Student: The site on this target, a bacterial serine O-acetyltransferase, features a tryptophan on a helix rich in phenylalanines, with lysines and arginines nearby. The binder is a helical minibinder of 85 residues.

The target sequence is MKRFLRVLFKSFFLKKTRRECWVYLFFIFKLRKNKSKLQEFILMKIIDILSVKYTIEIGKDVIIEGIVDMPHKQDIVIGNNCRIGKNCKIYQGVTLGQNKGGYPTIKDNVIIYPGAKVIGNITVGNNVIIGANAVVVKDVADNQIVAGVPAKVIGENSNEQEFY

The starting binder is MTKEEELDAQEAELEAELDELYEKFGRLFRRWRRANREQDRARRSGDRARIRRAQARVYRAAARAQKVSDQMLAVFDKVEALDEQ

In silico complex, binder last:
Amino acid sequence: MKRFLRVLFKSFFLKKTRRECWVYLFFIFKLRKNKSKLQEFILMKIIDILSVKYTIEIGKDVIIEGIVDMPHKQDIVIGNNCRIGKNCKIYQGVTLGQNKGGYPTIKDNVIIYPGAKVIGNITVGNNVIIGANAVVVKDVADNQIVAGVPAKVIGENSNEQEFY
Amino acid sequence: MTKEEELDAQEAELEAELDELYEKFGRLFRRWRRANREQDRARRSGDRARIRRAQARVYRAAARAQKVSDQMLAVFDKVEALDEQ
């Protein structure tokens, strides 16, 4: 673990422009499978930095499968055991939270616009768009656009629109 | 050359690889963020052709950035393996 820690610190301490929010999310990826008490301690410190510096709360046992963009990186809560797929964009004020059934799973290429709440043991499918301030409490199928409180399908997000 | 010196040399090589990948990832991540912003503008415009182009650009940029992110994770795995020797 000595070499791992040394390389980790050198990569962060000597970097000129790489202390962006993404850097901290990258190490959540690396440490998501907590293999040792030292790795868990480092993960806790990274989560503390996200909380203090950016007001981003990351719960215990969160799994992030790939890169995630947080354009305004404020007031984001990702509750315990949430899973987030690749190529997701999560705006400010978003909450991924628990209810009695558990925590949500977010698939790939999902956009969650400002202030949306995604609550419970539900799955948000691939290529879904969740409108600003929506409250999502039911599964959302692939390629759907949902909005409102409670959220309802308002359209489809696909590469293929009507032909002209 | 001692075992520790051999491990130090391997660590230095992996660190150099990580530094290069990190800079590359930074450039690709910023391209991905720019593509994401254009996607938002395109969706607000309602122009379907612009929306399609923007979404394709986002997917391409994301794939490139993710590949480099995976390479960085692999380098960290190799460093971790040195600690187990």

How does it sit against that tryptophan?

Tutor: Binder Y22, F25 and F29, all on the first helix, gather around target W22, while the second helix lies against target F4, F26 and K30. All structures and outcomes here are computed, from a model's rating of each predicted interface, and none has been checked by experiment. Each variant is compared with the parent sequence, meaning the best design so far.

Student: What does Q66->W do on the binder's second helix?

Tutor: It scores far below the parent sequence. The glutamine hydrogen bonds to the backbone of target I67, whereas the tryptophan loses that bond and rests against target L31. A bulky ring probably suits this loop less well than a slim polar side chain.

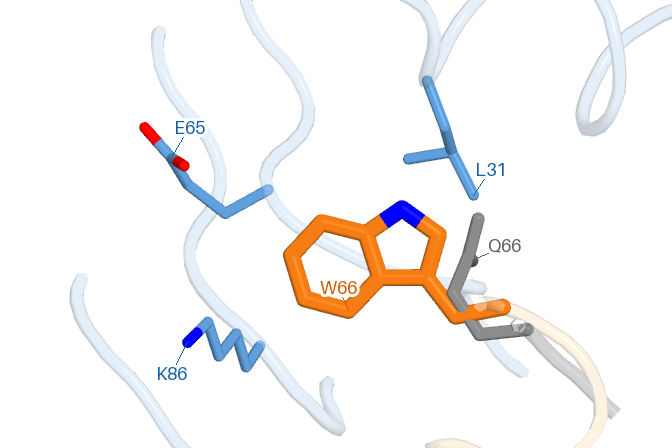
Q66->W near target L31, E65 and K86, with the old binder overlaid on the new pose, the old side chain gray, the new one orange and target residues blue. Here and below, any dashes link polar atoms that lie close in one sampled model; some don't hold up in repeat predictions, and the text doesn't count them.

Student: And F25->M, on the first helix?

Tutor: That variant scores below the parent sequence. Binder F25 lies against both target W22 and I67, but methionine touches target Y24 instead, and salt bridges to target K10 and R18 disappear. Being hydrophobic is apparently not enough here.

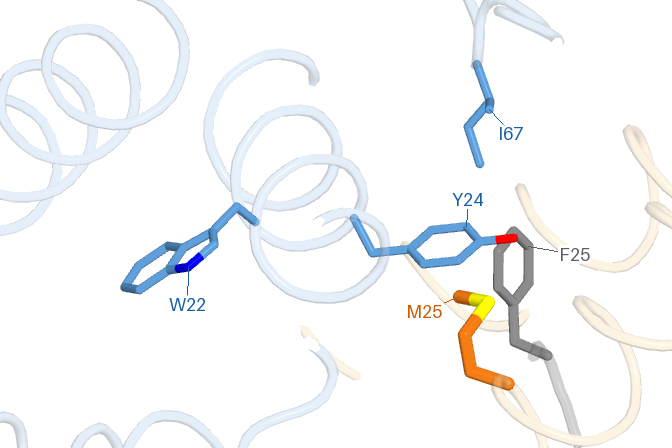
F25->M with target W22, Y24 and I67.

Student: What about D77->Y, on the second helix?

Tutor: It comes in below the parent sequence. The aspartate forms a salt bridge with target K30. Tyrosine gives up the charge for contact with target L38, which seems a poor exchange.

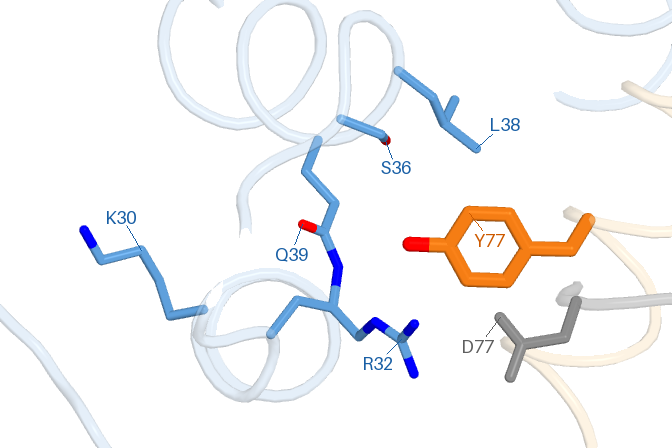
D77->Y with target K30, L38 and Q39.

Student: How does F25->P fare?

Tutor: It scores far below the parent sequence. Like methionine, proline trades target W22 and I67 for Y24. It also lacks the backbone NH that a helix needs for hydrogen bonding, which may explain the steeper fall.

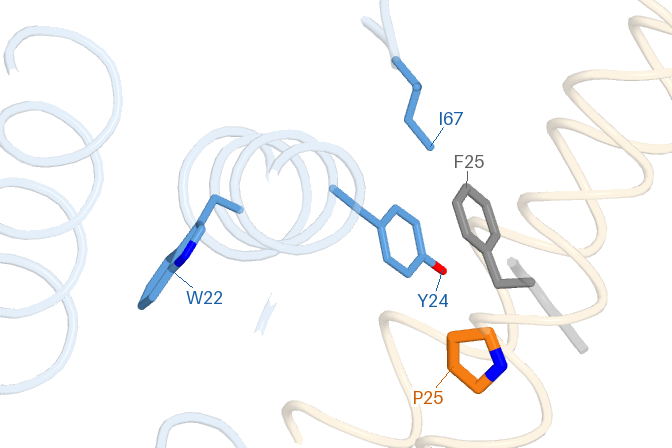
F25->P with target W22, Y24 and I67.

Student: What happens with E11->L, early in the first helix?

Tutor: The variant falls below the parent sequence. Glutamate rests on target R3 and V7 and forms salt bridges with both R3 and R6. Leucine keeps only a nonpolar contact with R3, and binder V79 and L82 lose touch with that arginine. This basic patch appears to want an acid.

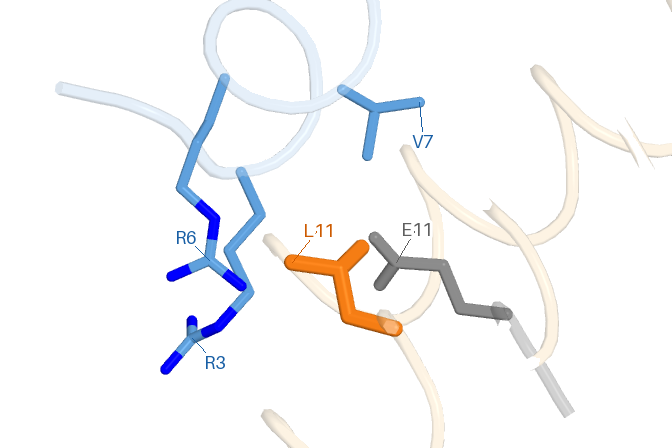
E11->L with target R3, R6 and V7.

Student: And V58->F, on the second helix?

Tutor: This mutation scores below the parent sequence. Valine only grazes target N87, and phenylalanine merely brushes N87 and D69, so the ring finds no real packing. Other contacts come and go without clearly explaining the drop.

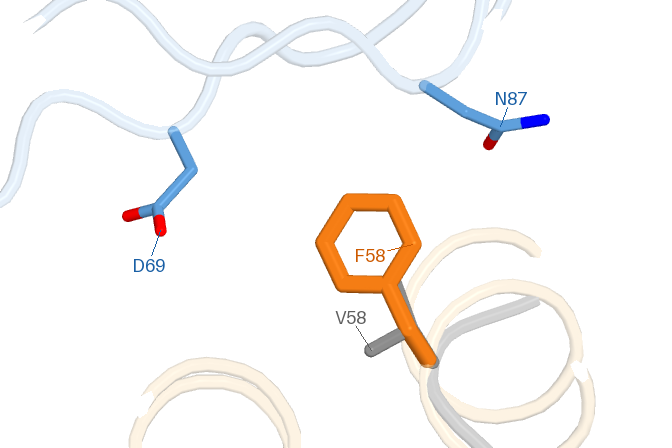
V58->F near target D69 and N87, with the old binder overlaid on the new pose.

Student: What about L7->F, near the binder's N-terminus?

Tutor: It scores about level with the parent sequence, which stays as it is. Either side chain makes only glancing contact with target R3, so the position probably contributes little.

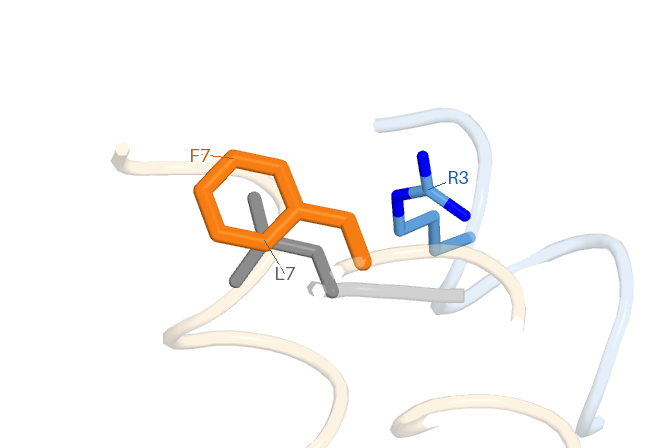
L7->F beside target R3.

Student: How does Q66->Y compare?

Tutor: It lands below the parent sequence. Tyrosine keeps the hydrogen bond to the backbone of target I67 and packs against target L31, G66 and I67. The retained bond may be why it loses less than tryptophan, but it evidently does not guarantee a good fit. Neither ring matches glutamine.

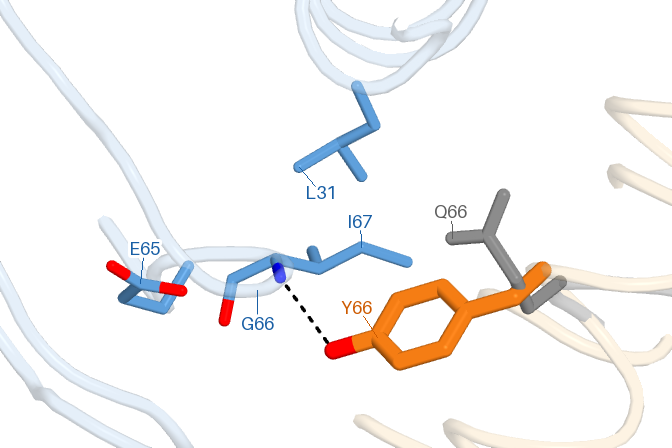
Q66->Y near target L31, E65, G66 and I67, with the old binder overlaid on the new pose.

Student: And S69->W, one helical turn along?

Tutor: That scores above the parent sequence and is carried forward. Serine hardly reaches target F26 and I67, while tryptophan packs against both and against target G66. Binder L18 also picks up target F12. The indole probably fills hydrophobic space that serine leaves open.

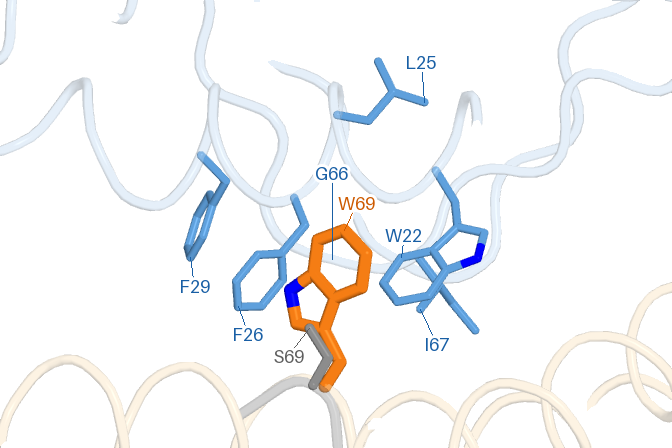
S69->W with target W22, L25, F26, F29, G66 and I67.

Student: With W69 in the binder, what does F25->W do?

Tutor: It scores far below the new parent sequence. Once more the side chain leaves target W22 and I67 for Y24, and this time the binder's pose shifts. All three replacements lose the same pair of partners, suggesting that this spot needs the particular size and shape of phenylalanine.

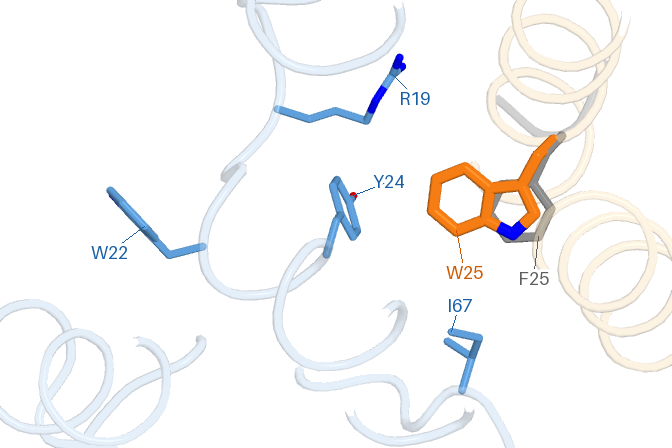
F25->W with target R19, W22, Y24 and I67.

Student: What about L73->A, on the second helix?

Tutor: The variant scores above the parent sequence and replaces it, so the binder now carries W69 and A73. Leucine touches target F26, F29 and K30, and alanine only F26. Meanwhile the first helix loses its contacts with target R18 and gains others with target S11 and K15. The smaller side chain may relieve crowding next to W69 and let the binder settle, though that is an inference.

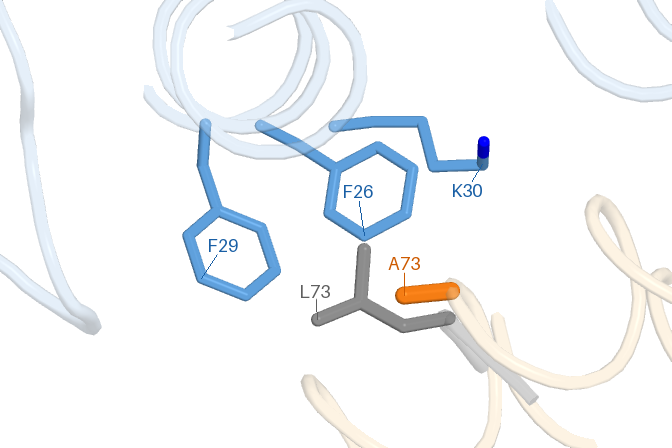
L73->A with target F26, F29 and K30.

Student: And A73->M at that same position?

Tutor: It scores below the parent sequence, so alanine stays. Methionine reaches target K30 as well as F26, and the first helix returns to target R18 at the expense of S11 and K15. Both longer side chains trail alanine despite touching more of the target, which fits the idea of limited room.

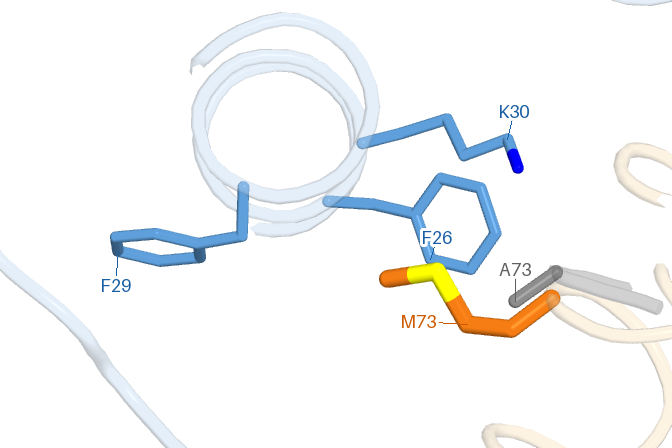
A73->M with target F26, F29 and K30.

Student: What does Y59->R do, farther back on the second helix?

Tutor: It scores about the same as the parent sequence and is not kept. Arginine reproduces the tyrosine's packing against target N109 and its hydrogen bond to target N127. A long side chain with a polar tip seems sufficient for these asparagines.

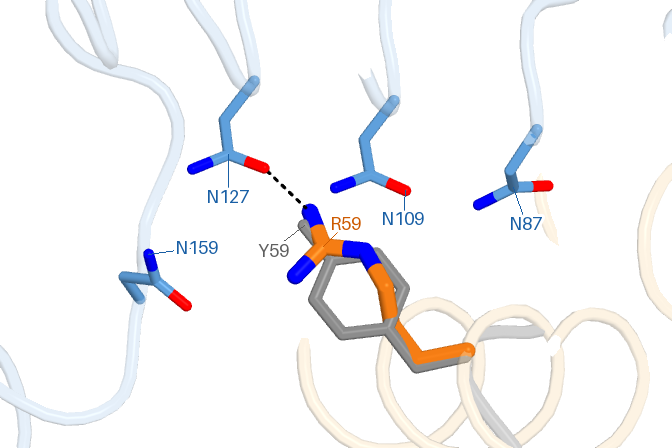
Y59->R with target N87, N109, N127 and N159.

Student: How about F76->M, also on the second helix?

Tutor: The result is level with the parent sequence, and phenylalanine remains. Binder F76 nestles among target F4, V7, L8, F12, F26, F27 and K30. Methionine loses F12, F26 and F27 but keeps the rest. The contacts do not explain why that costs so little, although a flexible hydrophobic chain may cover enough of the patch.

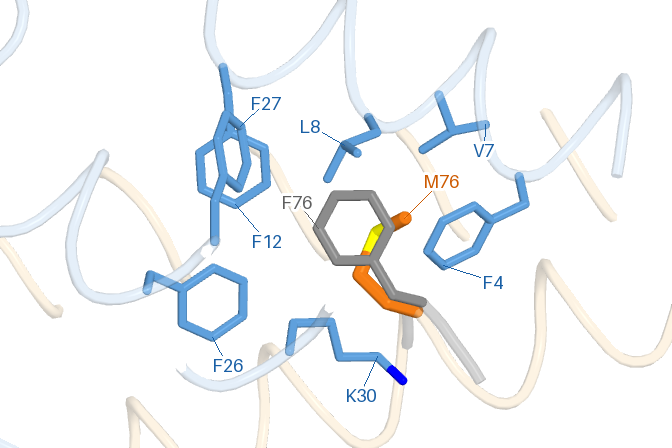
F76->M with target F4, V7, L8, F12, F26, F27 and K30.

Student: And D83->E, near the binder's C-terminus?

Tutor: It scores neither above nor below the parent sequence to any real degree, so aspartate stays. Aspartate hydrogen bonds to the backbone of target M1, K2, R3 and F4, and glutamate keeps all but the bond to F4. Either acid can plausibly cap the exposed NH groups at the start of that target helix.

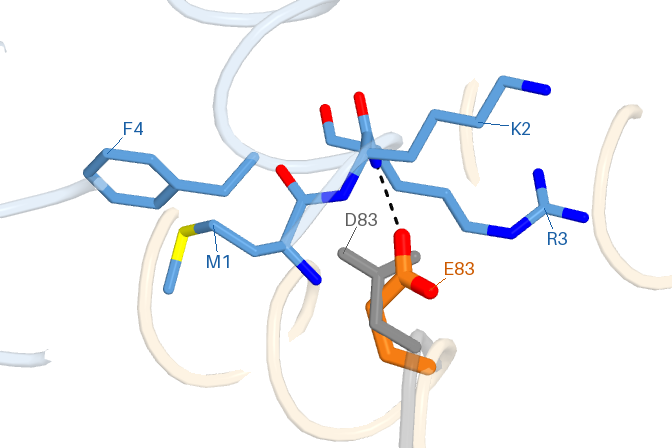
D83->E with target M1, K2, R3 and F4.

Student: What happens with D19->E, on the first helix?

Tutor: It roughly ties with the parent sequence and is not adopted. Aspartate hydrogen bonds to target S11 and pairs with target K15 and K16, while glutamate pairs with K15 and R18. With several positive charges in reach, the acid seems free to change partners.

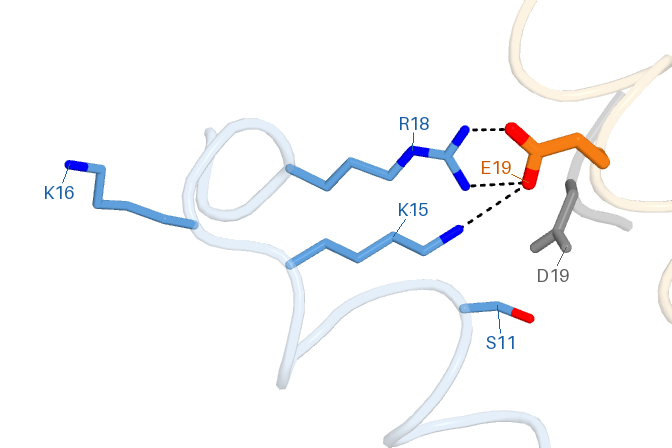
D19->E with target S11, K15, K16 and R18.

Student: Which design is best overall?

Tutor: The one carrying S69->W and L73->A. It scores far above the starting binder, and its interface is predicted with confidence.

Its sequence is MTKEEELDAQEAELEAELDELYEKFGRLFRRWRRANREQDRARRSGDRARIRRAQARVYRAAARAQKVWDQMAAVFDKVEALDEQ

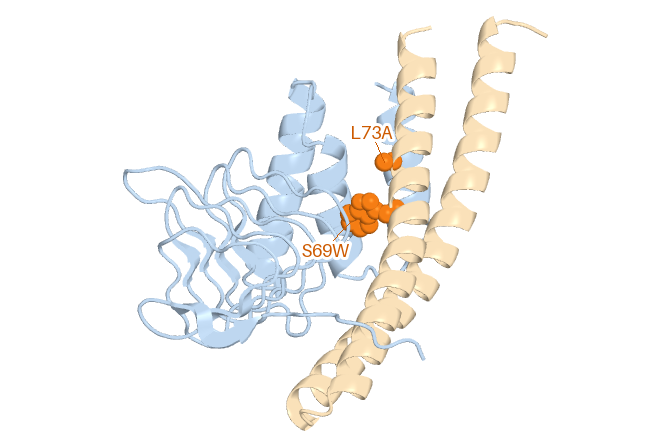
The final complex, with the target pale blue, the binder pale orange and the side chains that differ from the start as orange spheres.

Student: So what does this target want from a binder?

Tutor: The predictions favor a closely fitted hydrophobic center. That means phenylalanine at binder position 25 against target W22 and I67, tryptophan at 69 against target F26 and the G66–I67 loop, and a small alanine at 73. Position 76 takes phenylalanine or methionine.

Around that center they favor glutamine at binder 66 for the target's I67 backbone, and acids facing the target's positive charges, with E11 for R3 and R6 and D77 for K30. Either acid serves at binder 19 and 83, and either tyrosine or arginine at 59. Binder W32, R33, N36 and D40 also engage the region around target D69, N87 and K89, but no variant tests them.

The predictions disfavor methionine, proline or tryptophan at binder 25, aromatic rings at 58 or 66, long side chains at 73, and trading the salt bridges at 11 or 77 for nonpolar contact.